User: A tryptophan sits on a strand of my target, a serine/threonine protein kinase from a Lentisphaerota bacterium. How does my 88-residue minibinder meet that surface?

Target sequence: MSLLHRGRLFNATLWRVGCDGDWVVKDFGTTPWFYRWTLGRWAARHEYRVVNRLQGISEVPQQPFRVDAFAWGYRFVEGDLLHLLSGARCSTPLFERLEALARQLHARGIVHLDLRNARNVLVDAAGTPHIIDFQTALGTRWLPAAVRRLLERIDLSGVYKHWLLRDADHLGPAREAVLYWQLRIRHWWPLRGYRLPGRRRLYEEERLLLKRQRAARAKPHASRRPSAS

Starting binder: SIAAARQLIADIITAVKNTPESELADRLRRVLRANGLIVLKIYKKGKAWYIKARDKQGNITYIYIKKEGNIGELLIKSEEQVEAEAAQ

The predicted pose of the binder on its target:
């Protein structure tokens, strides 16, 4: 009971329902009263429409449906959240698949915008990553191409952050460059208020790991860690 | 059918959202009967409701409904992992 009290301004109530399989229902009707009739209804409709546009991609919520003006549901997928995942399950193929999944969203004119949050990525028993929360997502079809590509690059930087933290040796210089770029633009970004103490420590870890990879590459004959050791 | 399952889920959730807990068992019996299911057993354990029902063909169907916090707390294993670690 005590560990479930994490109220937020757009806090959705989640229901898990077993009925001819497992389902999840997201209900925005528990949003504080002053937002309920406007933003809660919009949030439910928006996320449903985004997920509905993404059908055909198997690694997003499947079989979306409306429950009422404030709620929608989809098929439950068992798995472990990326932020709790460690060891052999954090292999190079996992991150390659996650990168490919992000690009599939982009091809459908959708950017997620919160892929740096490991709680939005679920890894099933087969090792397949799923993206499971689209509350922050935006359609990009109405945007100029330059703006669209900027937002897509921000999405990919989120994937590459997870890759760097868990499998840095296989990230590569091209993907590392995207992280360097993101760290630089974040320095002057208006949303600096998201630099909470825990997040600041993660950014410092990113910088240190990137610096280590760059130093290792500068000394290819001596500093490269042999894969056999 | 998929449409029938989704309609049943929508009716169940609507009932759970709008019905006091003291009346919910009777409400769920009515909801399931309206969808062609006869409730054989219904009970609450922890934060979840469990229903054993029979369909028109005589087949037994098991239904459960559980309220969760957020996406990160849907995974029962995560809560169990925390509790197991705290117990050690």
């Amino acid at each position: 009971m005590s560990l479930l009290h994490r109220g937020r301004l757009f806090n959705a109530t989640l229901w898990r329902v077993g009925c001819d399989g497992d389902w999840v229902v997201k209900d925005f009707g528990t949003t504080p009263w002053f937002y309920r009739w406007t933003l809660g209804r919009w949030a439910a409709r928006h996320e449903y429409r985004v997920v509905n546009r993404l059908q055909g991609i198997s690694e997003v919520p499947q079989q979306p449906f409306r429950v009422d003006a404030f709620a929608w549901g989809y098929r439950f997928v068992e798995g472990d959240l990326l932020h709790l995942l460690s060891g052999a399950r954090c292999s190079t193929p996992l991150f390659e698949r996650l990168e490919a999944l992000a690009r599939q969203l982009h091809a459908r004119g959708i950017v997620h915008l919160d892929l740096r949050n490991a709680r939005n990525v679920l890894v099933d028993a087969a090792g397949t990553p799923h993206i499971i929360d689209f509350q922050t997502a935006l359609g990009t079809r109405w945007l100029p191409a330059a703006v669209r590509r900027l937002l897509e690059r921000i999405d990919l930087s989120g994937v590459y952050k997870h890759w760097l933290l868990r499998d840095a040796d296989h990230l590569g210089p091209a993907r590392e460059a995207v992280l360097y770029w993101q760290l630089r633009i974040r320095h002057w970004w208006p949303l600096r208020g998201y630099r909470l103490p825990g997040r600041r420590r993660l950014y410092e870890e990113e910088r240190l790991l990137l610096k280590r990879q760059r130093a290792a590459r500068a000394k290819p004959h001596a500093s490269r860690r042999p894969s056999a050791s | 059918s998929i449409a029938a399952a989704r309609q049943l889920i929508a009716d169940i959730i609507t009932a759970v959202k709008n019905t006091p807990e003291s009346e919910l068992a009777d409400r769920l019996r009515r909801v399931l009967r309206a969808n062609g299911l006869i409730v054989l057993k219904i009970y609450k354990k922890g934060k979840a409701w469990y229903i054993k029902a029979r369909d028109k063909q005589g087949n037994i169907t098991y239904i459960y409904i559980k309220k969760e916090g957020n996406i990160g707390e849907l995974l029962i294993k995560s809560e169990e992992q925390v509790e197991a670690e705290a117990a050690q």

Expert: The binder's first helix lies across that tryptophan, Trp15, and the target's Val17, Trp23, Phe65 and Val67, while its third and fourth strands add contacts alongside. All structures and binding changes here are a computational model's predictions, not observations. Each mutant is compared with the baseline, the best design so far.

User: If p.Leu75Gln is made in the binder, does binding suffer?

Expert: No, it is predicted to hold steady, and the baseline stays. On the fourth strand, leucine rests against target Gly79, Leu81 and Leu122. The polar glutamine only grazes target Arg16 and Phe76 in a shifted pose, so those leucine contacts seem dispensable.

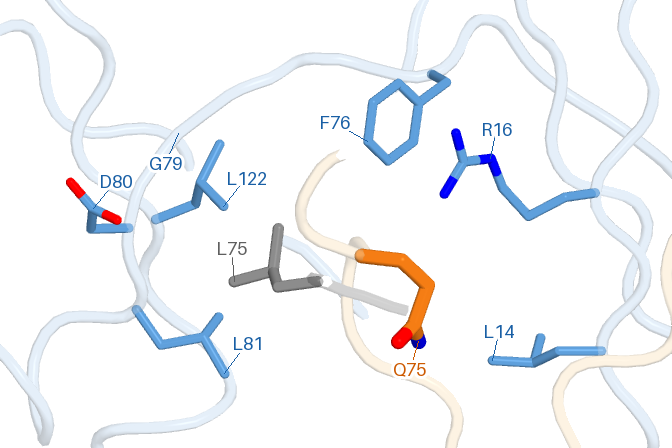
The p.Leu75Gln site, with the old side chain gray, the new one orange, and target residues including Arg16, Phe76 and Leu81 blue. Only one of the repeated predictions is pictured each time, with dashes for its possible hydrogen bonds; the text goes by what most predictions agree on, which may be fewer bonds.

User: Does the p.Ile2Thr mutant lose grip on the target?

Expert: No, its predicted grip tightens, and it becomes the baseline. Isoleucine, at the start of the first helix, has no lasting target contact. Threonine settles against target Trp23, and binder Arg6 now reaches that ring too. The smaller side chain may help this end of the helix seat itself.

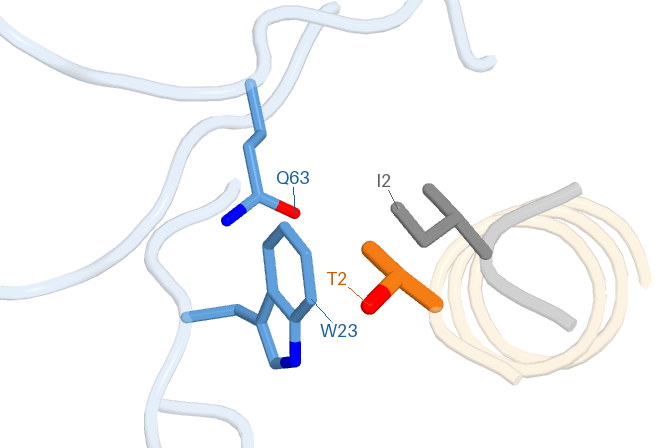
The p.Ile2Thr edit beside target Trp23 and Gln63.

User: Does p.Leu74Met undermine what the baseline does well?

Expert: No, it keeps pace in the predictions, but is not adopted. In the current baseline, binder Leu74 lies against target Trp15 and Val17 and forms backbone hydrogen bonds with target Arg16 and Gly18. Methionine, also hydrophobic, preserves all of this, although binder Ile9 loses contact with target Phe65.

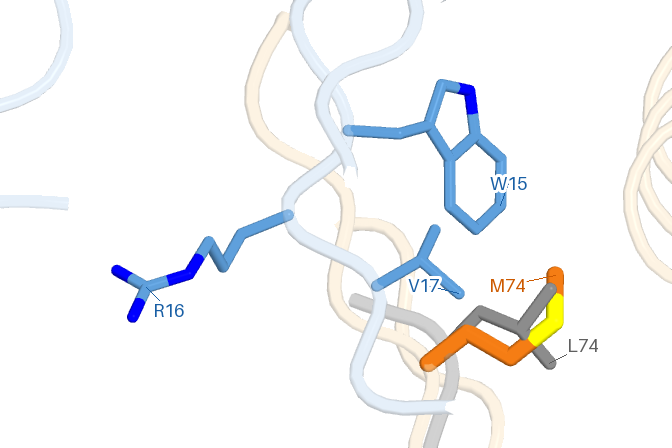
The p.Leu74Met edit with target Trp15, Arg16 and Val17.

User: How does p.Leu75Phe change binding?

Expert: It leaves predicted binding as is, so leucine stays. Binder Leu75 now only brushes target Gly18. The larger ring makes fuller contact there without benefit, which suggests that this side chain matters little.

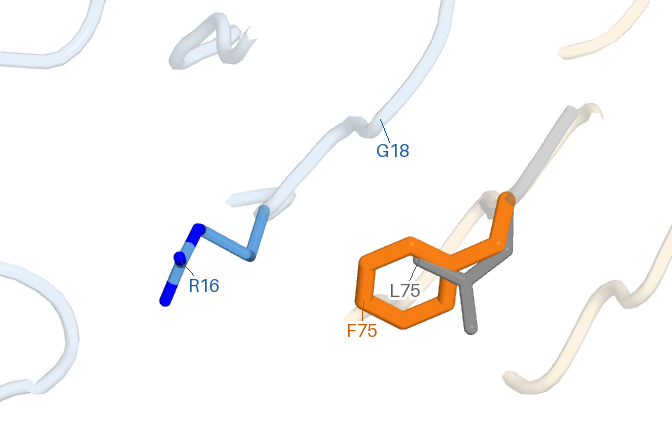
The p.Leu75Phe edit near target Arg16 and Gly18.

User: If p.Ile13Ser is the only difference from the baseline, does binding remain the same?

Expert: No, predicted binding falls sharply, and the edit is dropped. From the first helix, isoleucine nestles among target Trp15, Val25 and Val67. Small, polar serine only skims target Val25, Asp27 and Val67. The pose moves, separating binder Ile9 from target Cys19 and binder Ala10 from target Val67. This patch probably needs hydrophobic bulk.

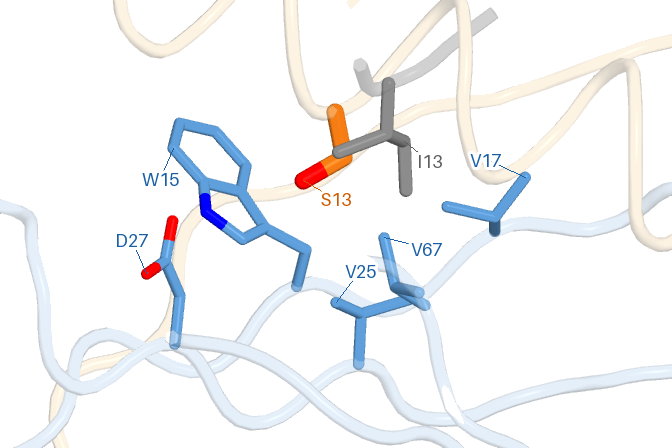
The p.Ile13Ser edit among target Trp15, Val25, Asp27 and Val67.

User: Would binding suffer with p.Leu74Glu?

Expert: No, it is expected to hold steady, and the baseline stands. The charged glutamate gives up leucine's packing and backbone hydrogen bonds. However, the binder repositions: its Ser1 hydrogen-bonds to target Asp20, its Tyr64 meets target Asp22, and its Glu68 meets target Arg16. These gains may offset the loss.

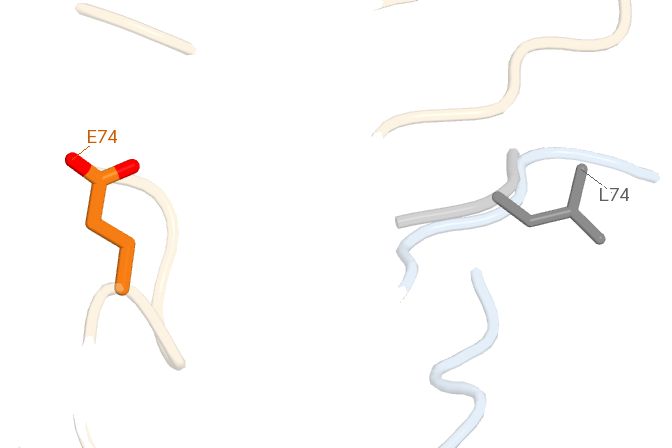
The p.Leu74Glu edit, with the old binder laid onto the new pose and no target residue near enough to draw.

User: Would the p.Asn70Leu mutant lose grip?

Expert: No, its modelled grip stays the same, and asparagine is retained. This binder loop position keeps its backbone hydrogen bond to target Leu14, a bond that needs no particular side chain. Leucine adds contact with target Thr13 and Thr30, to no evident advantage.

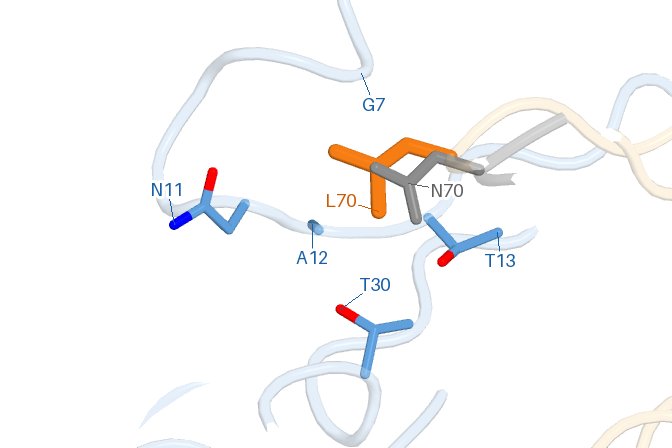
The p.Asn70Leu edit with target Asn11, Thr13 and Thr30.

User: Does p.Ile9Leu undermine the baseline's fit?

Expert: Yes, it severely undermines predicted binding and is discarded. Both side chains reach from the first helix to target Val17, Cys19, Trp23 and Phe65, but with leucine, binder Thr2 and Arg6 lose target Trp23. Moving the side chain's branch point outward may disturb how the helix sits.

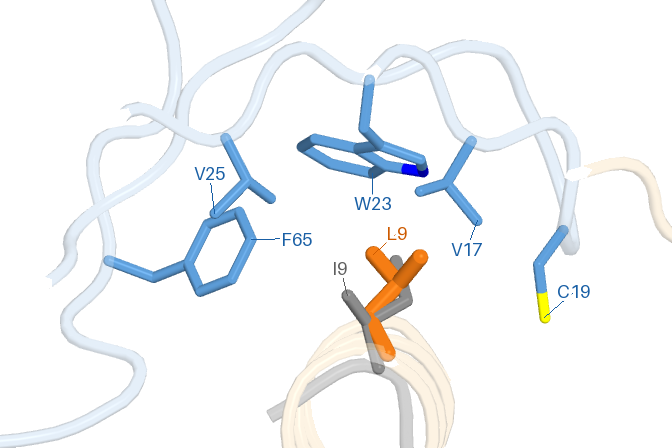
The p.Ile9Leu edit among target Val17, Cys19, Trp23 and Phe65.

User: Briefly, what does p.Arg6Gln do to binding?

Expert: It boosts predicted binding, and joins p.Ile2Thr in the new baseline. Like arginine, glutamine on this helix lies against target Trp23 and Phe65, but it also hydrogen-bonds to the backbone of target Gln63. Its shorter, neutral side chain appears well placed to add that bond while still covering the rings.

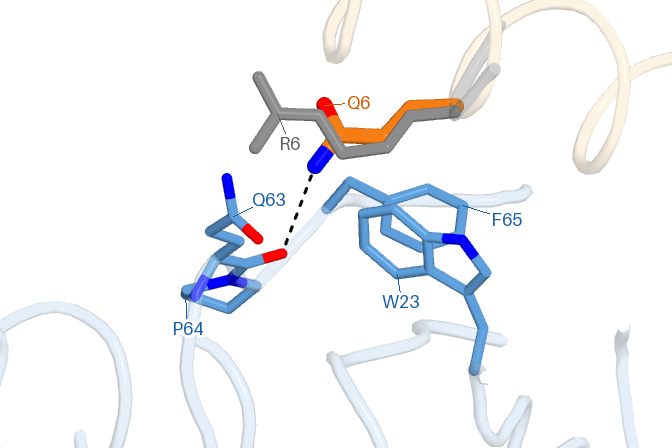
The p.Arg6Gln edit beside target Trp23, Gln63 and Phe65.

User: With p.Ile13Ala as the only change, would binding stay the same?

Expert: No, computed binding decreases greatly, so isoleucine stays. Its contacts with target Trp15, Val25 and Val67 shrink to a faint touch on Val67. Alanine is nonpolar and suits helices, so lost bulk is the likely cause, as with serine.

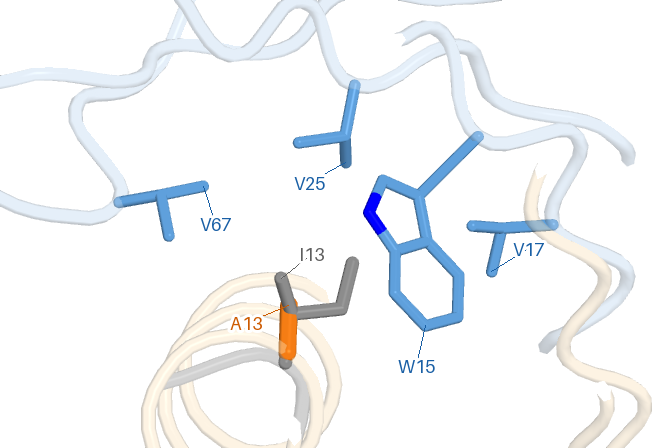
The p.Ile13Ala edit with target Trp15, Val25 and Val67.

User: If p.Val16Asn is made, does binding suffer?

Expert: Yes, predicted binding suffers badly, and the edit is not kept. Valine, on the first helix, leans against target Trp15. The mutant cannot be placed reliably on the target, so its contacts are unknown. A polar amide is plausibly a poor substitute for valine against that ring.

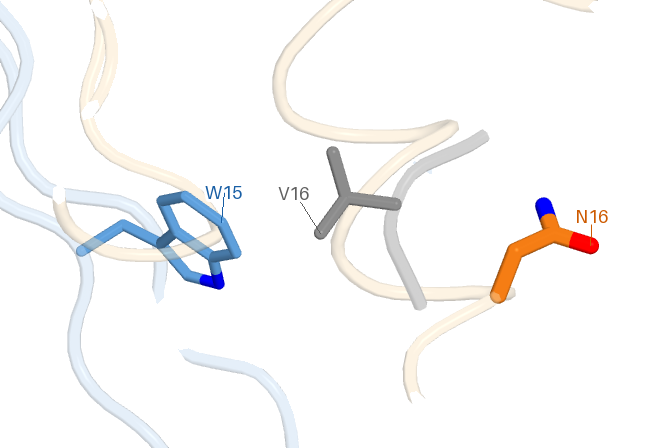
The p.Val16Asn mutant laid onto the earlier design's pose, beside target Trp15.

User: Does the binder lose grip with p.Ile9Met?

Expert: Yes, its predicted grip loosens, and the baseline is unchanged. Methionine meets the same target residues as isoleucine, but the pose shifts. Binder Leu8, Ile13 and Tyr64 gain contacts with target Cys19, Val17 and Arg16, respectively. Meanwhile, binder Asn70 loses its hydrogen bonds to target Thr13 and Leu14, and binder Gly72 loses its bond to Leu14. As with leucine, shape seems to matter beyond hydrophobicity.

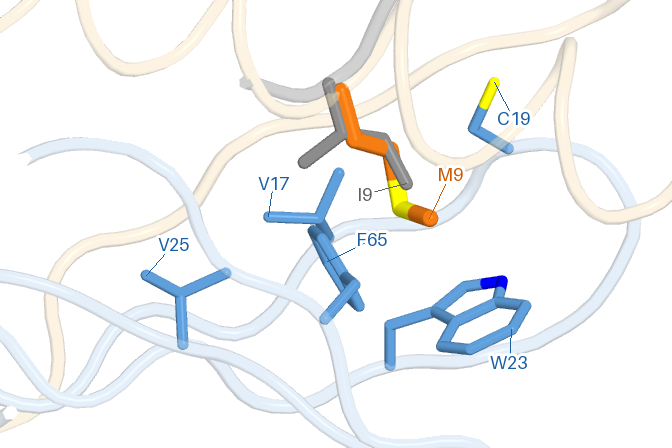
The p.Ile9Met edit among target Val17, Cys19, Trp23 and Phe65.

User: Does p.Ile13Trp undermine what the baseline achieves?

Expert: Yes, the predictions show a large setback, and the edit is rejected. Tryptophan retains isoleucine's contacts and adds a hydrogen bond to target Asp27. However, binder Val16 and Ile65 come off target Trp15, and binder Asn70 loses its bond to target Thr13. The bulky ring probably crowds its neighbours, so this position seems to have an upper size limit too.

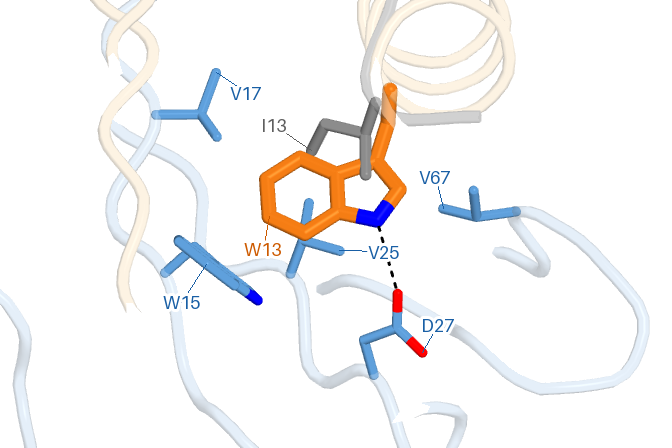
The p.Ile13Trp edit with target Trp15, Val25, Asp27 and Val67.

User: How does p.Glu73Arg change binding?

Expert: It erodes predicted binding, so glutamate stays. On the fourth strand, glutamate only grazes target Trp15 and Arg16. In an altered pose, arginine forms a salt bridge with target Asp133 and touches target Phe10, Gln135 and Thr136. Binder Leu8, Ile13 and Tyr64 gain contacts, but the backbone bonds from binder Asn70 to target Leu14, and from binder Gly72 to target Leu14 and Arg16, disappear. That pairing may be worth more than the new salt bridge.

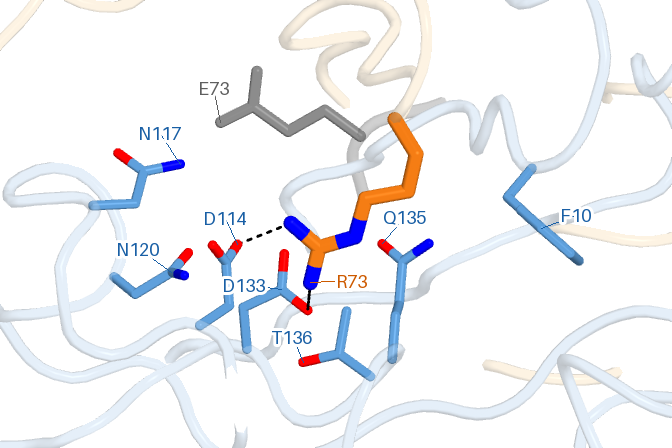
The p.Glu73Arg edit, with the old binder laid onto the new pose, near target Phe10, Asp133, Gln135 and Thr136.

User: If p.Thr2Ser is the only difference, does binding remain the same?

Expert: Yes, it is predicted to stay about the same, and threonine is kept. Lacking threonine's methyl group, serine only brushes target Trp23 and Gln63. The earlier gain at this position may therefore owe more to a small, polar residue than to direct packing.

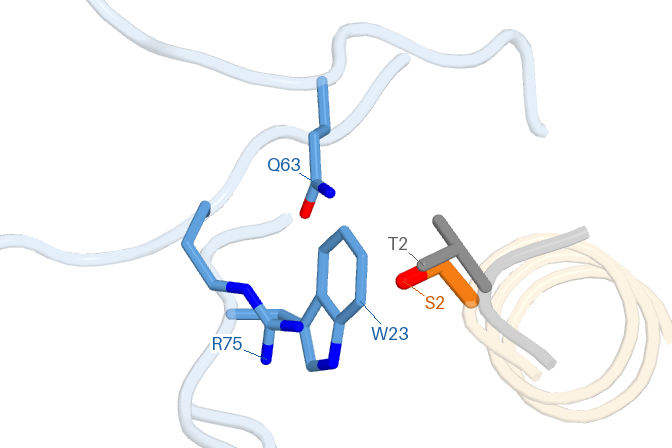
The p.Thr2Ser edit near target Trp23, Gln63 and Arg75.

User: Would binding suffer if p.Ala10Tyr were made?

Expert: Yes, predicted binding suffers heavily, and alanine stays. Both residues touch target Val67 from the first helix, but with tyrosine, binder Ile13 loses its own contact with that valine. The large ring may prop the helix away from the surface.

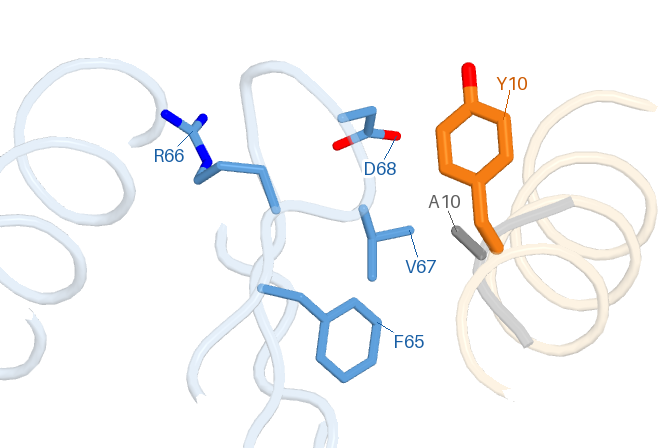
The p.Ala10Tyr edit beside target Phe65, Arg66, Val67 and Asp68.

User: Which design comes out best, and what does this target want from a binder?

Expert: The best carries p.Ile2Thr and p.Arg6Gln: STAAAQQLIADIITAVKNTPESELADRLRRVLRANGLIVLKIYKKGKAWYIKARDKQGNITYIYIKKEGNIGELLIKSEEQVEAEAAQ

It is predicted to bind far better than the starting design, and its interface is modelled with confidence.

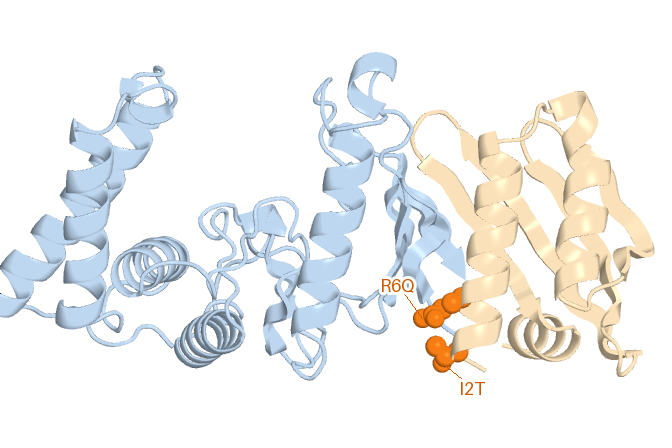
The whole final complex, with the target pale blue, the binder pale orange, and the side chains from p.Ile2Thr and p.Arg6Gln as orange spheres.

The predictions favor a closely fitted hydrophobic helix face. That means isoleucine at binder position 9, against target Val17, Cys19, Trp23 and Phe65, and another at position 13, against target Trp15, Val25 and Val67. Beside them, they favor the binder's small Ala10 over target Val67 and its nonpolar Val16 on target Trp15. Near target Trp23, they prefer a small polar residue at binder position 2 and a glutamine at position 6 that can reach the target's backbone.

The binder's Lys17 forms salt bridges with target Asp27 and Asp68, though no edit tests them. Its Asn70, Gly72, Leu74 and Ile76 pair through their backbones with the target strand from Leu14 to Gly18, and the side chains tried at binder positions 70, 74 and 75 make little difference.

The predictions argue against shrinking or enlarging binder Ile13, reshaping Ile9, adding bulk at Ala10, making Val16 polar, or placing arginine at position 73. New contacts often fail to pay off when they come at the expense of the helix's fit or the strand pairing.